Researcher: The target is a NIPSNAP family protein from Mycolicibacterium cosmeticum.

Target sequence: MLELRTYSLANEAARRRYTEDFWPGHVRSLAKYGITVHGVWTDTATDGHRVLALIGYRAGEDPHRLADAYRASTDFAADHAGFDVALITSVHTVTLEPVAGT

Starting minibinder: MKEFKEEIEELIKILERMLAELEKEGGNPEIVEQVKYRIEELKSIQRRGVPEEHIEFLLEFLRDLARSFVVMVEEDLKKNN

Modelled complex:
Amino acid sequence: MLELRTYSLANEAARRRYTEDFWPGHVRSLAKYGITVHGVWTDTATDGHRVLALIGYRAGEDPHRLADAYRASTDFAADHAGFDVALITSVHTVTLEPVAGT
Amino acid sequence: MKEFKEEIEELIKILERMLAELEKEGGNPEIVEQVKYRIEELKSIQRRGVPEEHIEFLLEFLRDLARSFVVMVEEDLKKNN
């Protein structure tokens, strides 16, 4: 199962820190919980400060349960140590369904 | 519906309790510092506030983060016993 997550940041400096300082360690942490990050992107809109992540969950597992395990872990606390989480202003999540014949 | 400041204050109290337990039981200095950092950030958020459209998202995120710190502290205290 795949999700596309769009994170909005308060400003461009926060968006840079999020991609440069946060996401590399976050990808490694998520992998321990059966959560695969297939890619992380910024969009090119000049008036947005967004980061997009394509997230996959281990087959045969409930994605909600895997995500809950990560959020209850010490990895979640450690990943967010030193990052001002108020700079993340919203997260939008879309569950992706494959298109038949593609 | 609880006010934003009251919700943040509840989270601060939880973390202050965890910090007191760590200090009483001689917890890991790195974890003590991480908990202190989180308390200071919550107090800062409480003082400066956030736009109303961000409140619900931020509170949910902060609740999850506080729970993660509780687990981290409890695991550290087990090692000391």
């Amino acid at each position: 199962m795949l999700e596309l997550r769009t994170y909005s940041l308060a400003n461009e400096a926060a968006r840079r820190r999020y991609t440069e300082d946060f996401w590399p360690g976050h990808v490694r942490s998520l992998a321990k919980y059966g959560i695969t990050v297939h890619g992380v992107w910024t969009d090119t809109a000049t008036d947005g400060h967004r980061v997009l992540a394509l997230i996959g969950y281990r087959a045969g597992e409930d994605p909600h349960r895997l995500a809950d395990a990560y959020r209850a872990s010490t990895d979640f606390a450690a990943d967010h140590a030193g990052f001002d989480v108020a700079l993340i202003t919203s997260v939008h999540t879309v569950t992706l369904e494959p298109v038949a014949g593609t | 519906m609880k006010e934003f400041k009251e919700e943040i204050e509840e989270l601060i109290k939880i973390l202050e309790r965890m910090l007191a337990e760590l200090e009483k039981e001689g917890g890991n200095p790195e974890i003590v510092e991480q908990v202190k950092y989180r308390i200071e950030e919550l107090k800062s958020i409480q003082r400066r506030g956030v736009p109303e459209e961000h409140i619900e998202f931020l509170l949910e995120f902060l609740r999850d983060l506080a729970r993660s710190f509780v687990v981290m502290v409890e695991e550290d205290l087990k090692k000391n016993n």

Modeller: Every structure and binding outcome here is predicted by computation rather than measured.

Researcher: What does R48H do in the binder's second helix?

Modeller: R48 has no assignable partner, because the starting binder cannot be placed reliably on the target. The variant underperforms in silico. Its placement is also uncertain, so contacts cannot explain the drop, and the starting design remains the current lead.

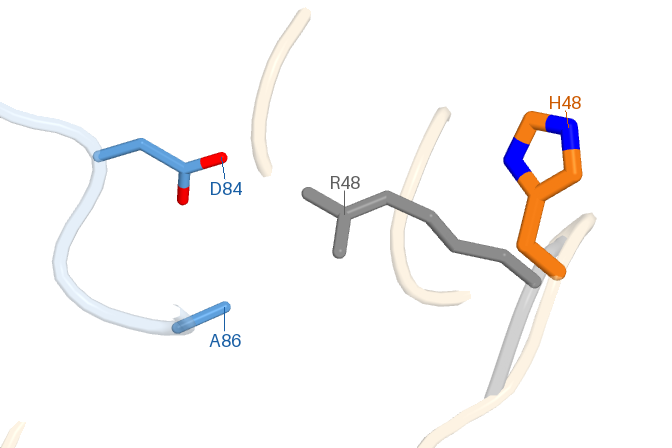
R48H near target D84 and A86, with the old side chain gray, the new one orange and target residues blue. These views use one predicted model apiece and draw its polar contacts as dashes; a bond that most other predictions lack is treated as absent in the text.

Researcher: What about R38Q in helix 2 with H54R in helix 3?

Modeller: Neither original residue has dependable contacts. The predicted effect is positive, and this becomes the current lead. R54 hydrogen-bonds to the backbone of target A86 and I88 and rests against T89, while Q38 grazes target H80 and A81. Arginine's reach and hydrogen-bond donors plausibly help, though the two mutations are not separated.

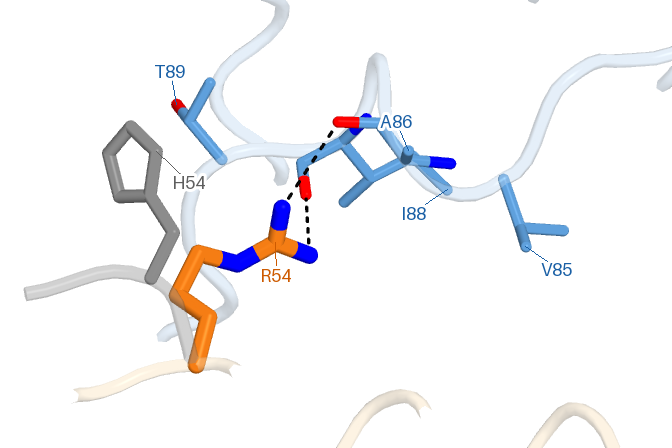
H54R with target V85, A86, I88 and T89.

Researcher: And F61K, in helix 3?

Modeller: F61 nestles against target R71, F76, H80 and V85. Lysine underperforms the current lead in silico, leaving no well-defined binding mode. This largely nonpolar patch probably suits a ring better than a positive charge, especially beside target R71.

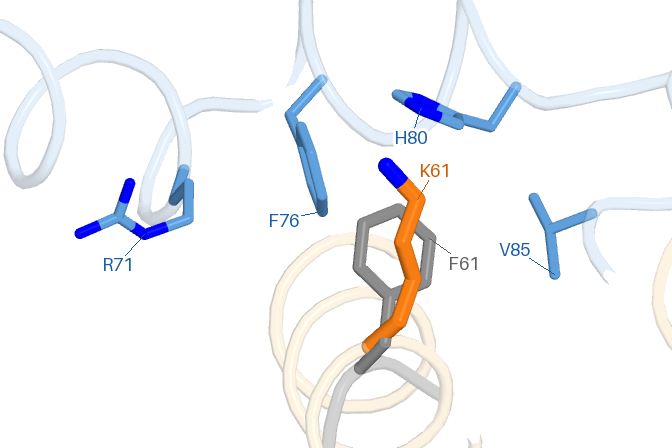
F61K among target R71, F76, H80 and V85.

Researcher: How does R48A fare?

Modeller: In the current lead, R48 forms a salt bridge with target D84. The predicted effect is neutral, and arginine stays. A48 has no lasting contact, and binder L58 loses touch with target A86, suggesting that both interactions are dispensable here.

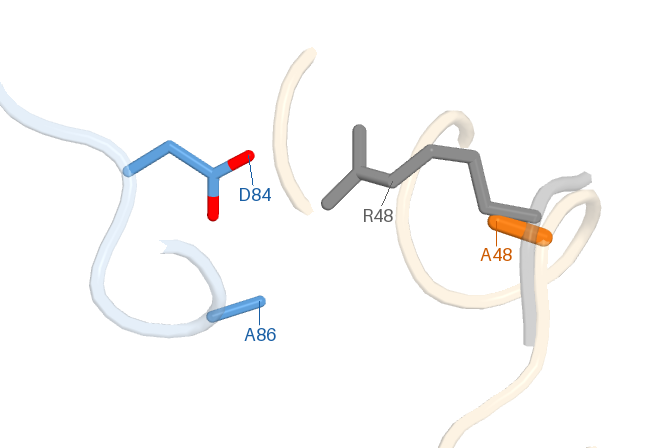
R48A beside target D84 and A86.

Researcher: What happens with S68H and M72D in helix 3?

Modeller: S68 hydrogen-bonds to the backbone of target S73 and A77 and lies against F76 and A77, while M72 covers target T74 and A77. The pair underperforms badly in silico, with no reliable placement. Histidine may crowd a tight site, or aspartate may bury a charge against nonpolar surface.

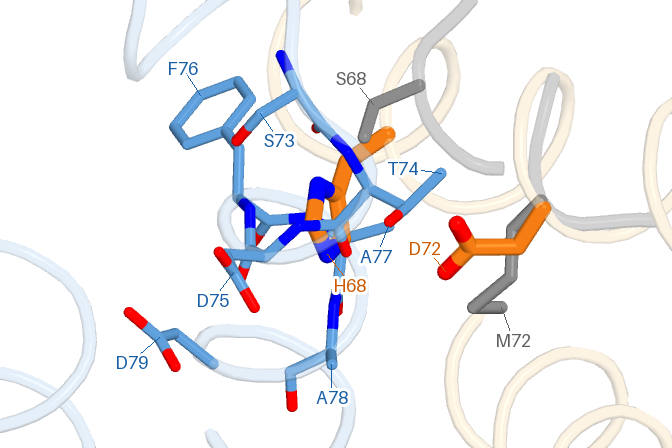
S68H and M72D, overlaid on the earlier design's pose, with target S73, T74, F76 and A77.

Researcher: And L62M, on the same helix?

Modeller: L62 only brushes target V85. The variant performs about level with the current lead in silico and is not kept. Methionine makes the same glancing contact, as might be expected at the interface's edge, and binder L58 slips off target A86.

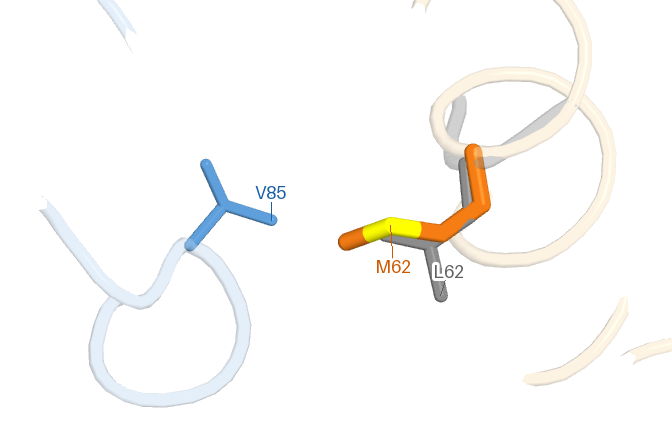
L62M next to target V85.

Researcher: What about I45W with R54I?

Modeller: I45, in helix 2, leans on target A86, and R54 bonds to the backbone of that same loop. The predicted effect is strongly negative, and the docking becomes uncertain. Isoleucine cannot supply arginine's side-chain hydrogen bonds and tryptophan may be too bulky, so either could be responsible.

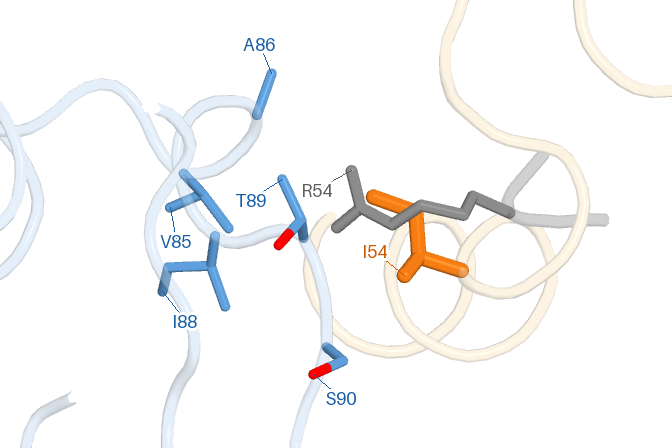
R54I with target A86, I88 and T89.

Researcher: How about R48Q with R54L?

Modeller: R48 pairs with target D84, while R54 engages target A86, I88 and T89. This variant underperforms in silico. L54 still touches target T89 but lacks the hydrogen bonds, Q48 has no stable partner, and binder L58 leaves target A86. Since R48A is tolerated, losing R54 is the likelier cause, though it is not isolated.

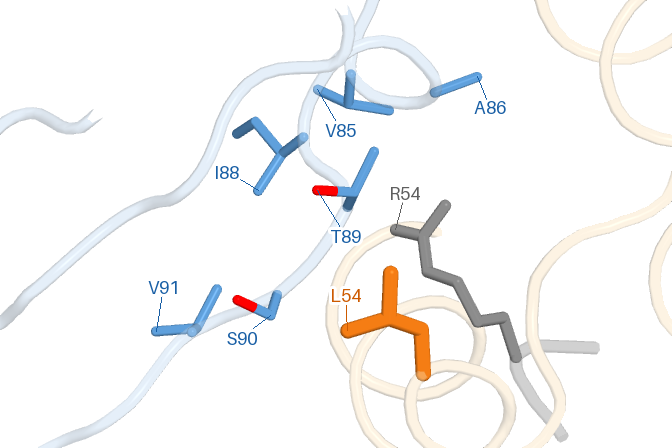
R54L near target A86, I88 and T89.

Researcher: What do I45M, L58M, F61L and E75M do together?

Modeller: I45 and L58 both meet target A86, F61 occupies the patch around target F76, and E75 skims target T74. The predicted effect is negative, and no trustworthy arrangement emerges. All the replacements are hydrophobic, which hints that shape matters as well as greasiness.

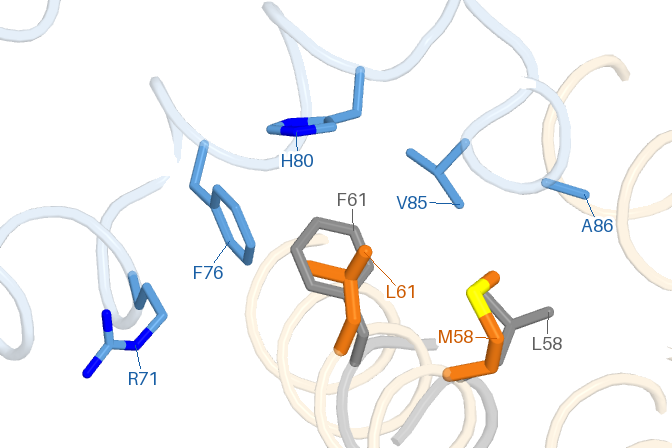
F61L and L58M with target R71, F76, H80, V85 and A86.

Researcher: And R54Q, L58K, L65F and E75A, all in helix 3?

Modeller: L65 sits against target F76, A77 and H80. R54 and L58 hold the loop at target A86, and E75 lightly contacts target T74. The variant underperforms by a wide margin in silico and cannot be positioned with confidence. A shorter hydrogen-bond donor, a charge replacing nonpolar packing and a bulkier ring could each contribute.

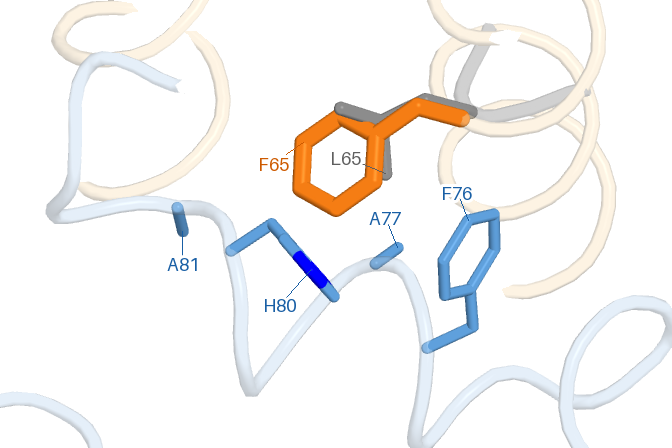
L65F, overlaid on the earlier design's pose, with target F76, A77, H80 and A81.

Researcher: What of F61K, S68Q, F69M and E75N?

Modeller: F61 and S68 both contact target F76, F69 lies over target A77 and A81, and E75 is at the rim by target T74. The predicted effect is sharply negative, with the binding mode unresolved. F61K is already unfavorable alone, and the other mutations seem to add to the damage, perhaps because glutamine overfills serine's place.

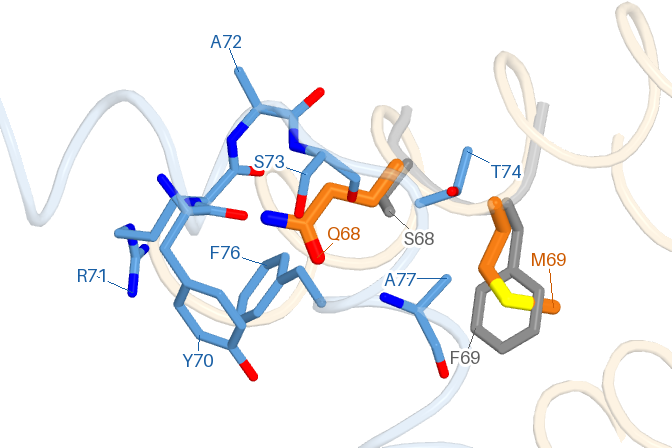
S68Q and F69M, overlaid on the earlier design's pose, with target S73, T74, F76 and A77.

Researcher: What does Y37T do in helix 2?

Modeller: Y37 rests on target G82, in a loop. Threonine outperforms it in silico and joins the current lead. T37 only just reaches target A81 and G82, so added contact does not explain the gain. A smaller side chain may let the helix settle more comfortably.

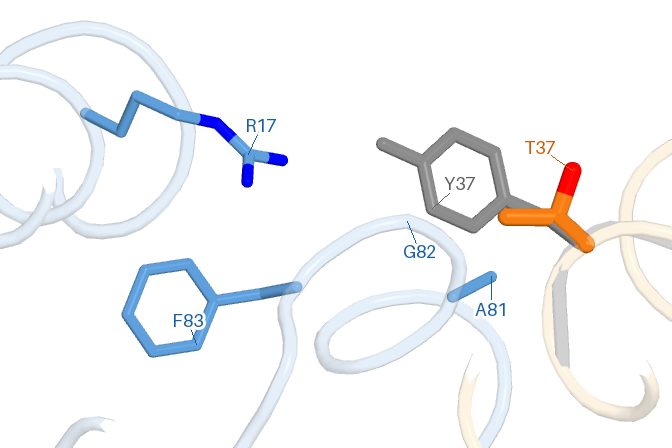
Y37T with target R17, A81, G82 and F83.

Researcher: And E41N, a turn along that helix?

Modeller: E41 presses against target D84, placing two negative charges close together. The predicted effect is positive, and the mutation is carried forward. N41 keeps the contact with a neutral, polar amide, which probably relieves the repulsion.

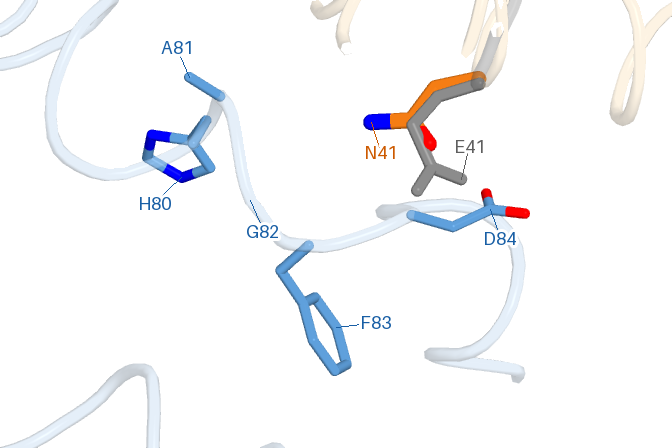
E41N beside target G82, F83 and D84.

Researcher: How does F69A fare?

Modeller: F69 spans target A77 and A81. Alanine underperforms the current lead heavily in silico. A69 scarcely reaches target A77, binder M72 loses that same residue, and binder I45 loses target D84, although binder D64 gains contact with target F76. The small target alanines seem to need a large side chain to cover them.

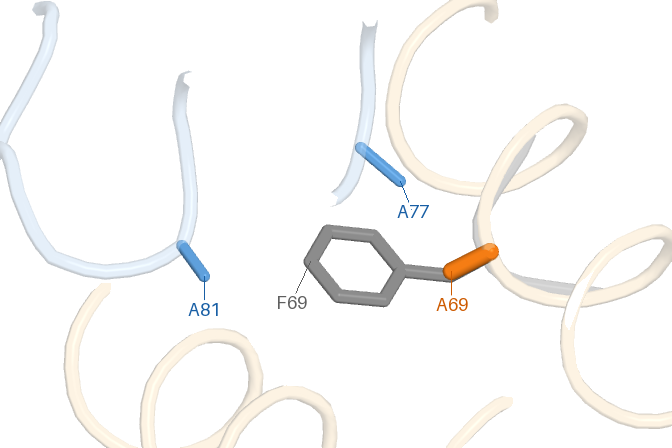
F69A opposite target A77 and A81.

Researcher: What about R48Q, D64N, L65V and M72S?

Modeller: R48 and D64 form salt bridges with target D84 and R71, respectively. L65 contacts target F76, A77 and H80, and M72 meets target T74 and A77. There is a large negative predicted effect, and no dependable complex. Shortening two hydrophobic side chains may hollow out the interface, but both bridging charges go too, so the cause is unclear.

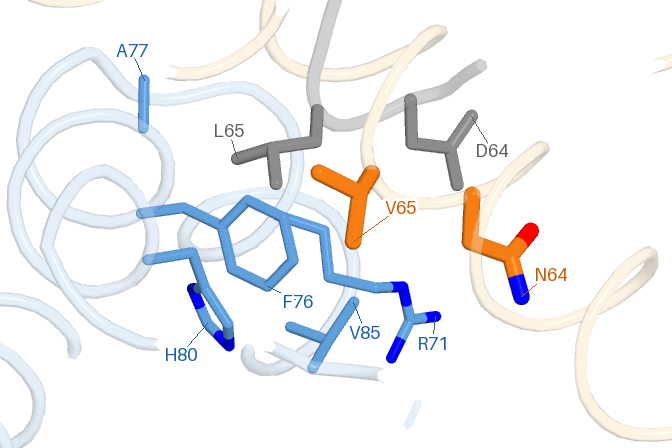
L65V and D64N with target R71, F76, A77 and H80.

Researcher: And S44H, R48K, L58W and F61R?

Modeller: S44 grazes target D84 and R48 pairs with it, while L58 touches target A86 and F61 fills the patch around target F76. This combination greatly underperforms in silico, leaving its position in doubt. Arginine at 61 may repeat lysine's apparent problem, and tryptophan may crowd the target loop, but neither is isolated.

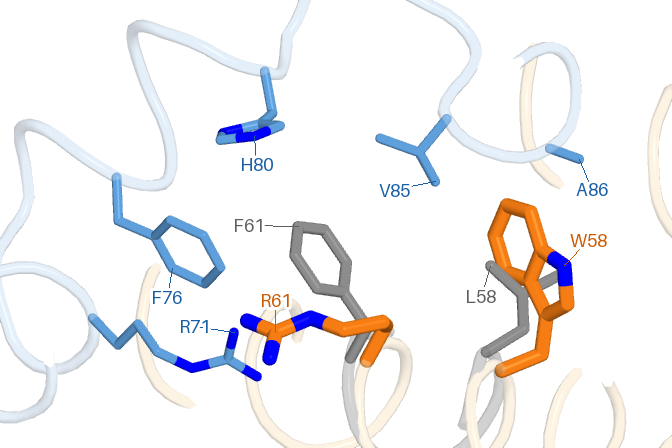
F61R and L58W, overlaid on the earlier design's pose, with target R71, F76, H80, V85 and A86.

Researcher: What does F69K do?

Modeller: F69 covers the methyl groups of target A77 and A81. The predicted effect is strongly negative, and the binder no longer docks convincingly. Lysine is long but flexible and charged. Taken with F69A, this suggests that the site needs a broad nonpolar face.

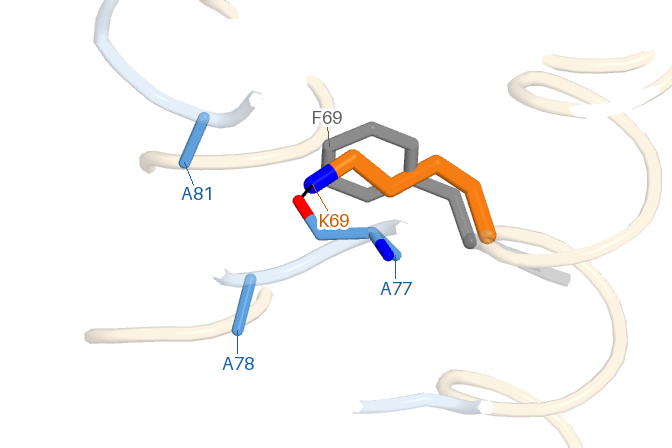
F69K near target A77, A78 and A81.

Researcher: How about T37P, F61W, L65Y and S68A?

Modeller: T37 skims target A81 and G82. F61, L65 and S68 surround target F76, with S68 also bonding to the target backbone. In silico, the variant underperforms severely.

P37 has no persistent contact. W61 meets target F76, H80 and V85, Y65 meets target A77, H80 and A81, and A68 touches target A77 without serine's hydrogen bonds. Binder Q38 gains a hydrogen bond to the backbone of target H80, and binder L58 and D64 pick up target V85 and F76. However, binder F69 loses both target alanines and binder I45 loses target D84. The larger rings may displace F69, and proline may distort helix 2.

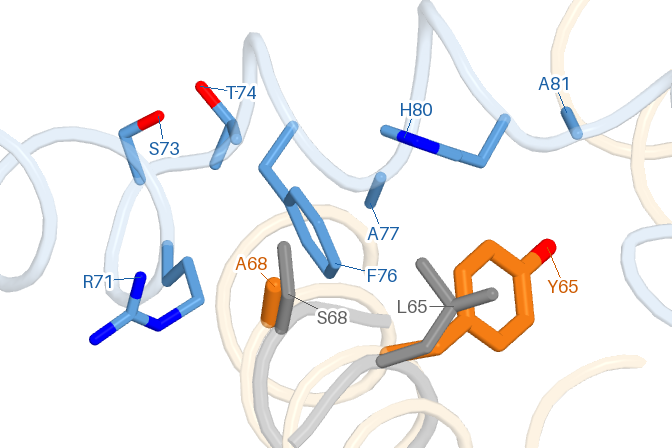
S68A and L65Y with target S73, F76, A77, H80 and A81.

Researcher: And E25N, R63G, D64L and V71L?

Modeller: E25, in helix 1, and R63, in helix 3, have no regular target partner. D64 forms the salt bridge with target R71, and V71 rests on target T74. The variant outperforms in silico and becomes the current lead.

N25 and G63 remain off the interface, L64 brushes target R71 and F76, and L71 keeps target T74, while binder F61 loses target R71. The leucines may suit this partly nonpolar edge, but the contacts do not clearly explain the gain, and no single mutation can be credited.

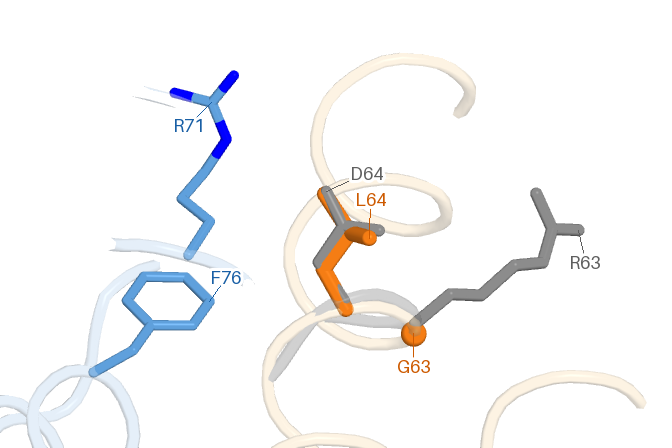
D64L and R63G with target R71 and F76.

Researcher: Which design is best overall?

Modeller: That one, which carries E25N, Y37T, R38Q, E41N, H54R, R63G, D64L and V71L. It far outperforms the start in silico and has a confidently predicted interface.

Final sequence: MKEFKEEIEELIKILERMLAELEKNGGNPEIVEQVKTQIENLKSIQRRGVPEERIEFLLEFLGLLARSFVLMVEEDLKKNN

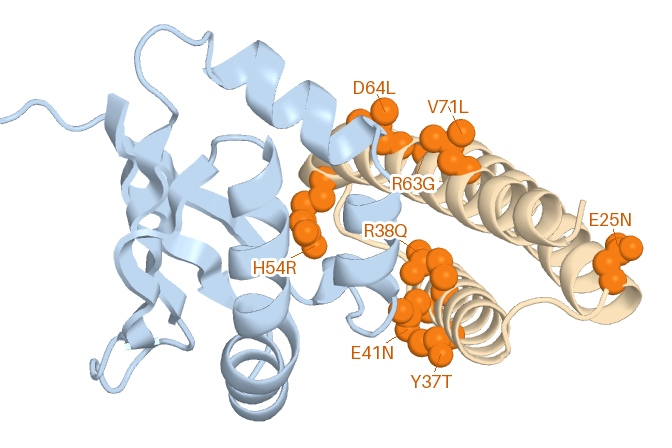
The whole final complex, with the target pale blue, the binder pale orange and side chains that differ from the start as orange spheres.

Researcher: What does this target want from a binder?

Modeller: The predictions favor a nonpolar face on binder helix 3, where F61, L65, F69, L71 and M72 cover the target from T74 to A81, along with V85. Single mutations best support the phenylalanines at 61 and 69. Within that face, the small binder S68 hydrogen-bonds to the target backbone.

Along the target loop, they favor binder R54 for backbone hydrogen bonds and binder I45 and L58 for packing against target A86, although these only ever change alongside other positions. They also prefer threonine to tyrosine at binder position 37, and a neutral amide at 41 facing target D84. The salt bridges from binder positions 48 and 64 appear optional.

The predictions argue against placing an acid beside target D84, putting charge at binder position 61 or 69, or shrinking F69. With less certainty, they also disfavor giving up the backbone hydrogen bonds made by R54 and S68.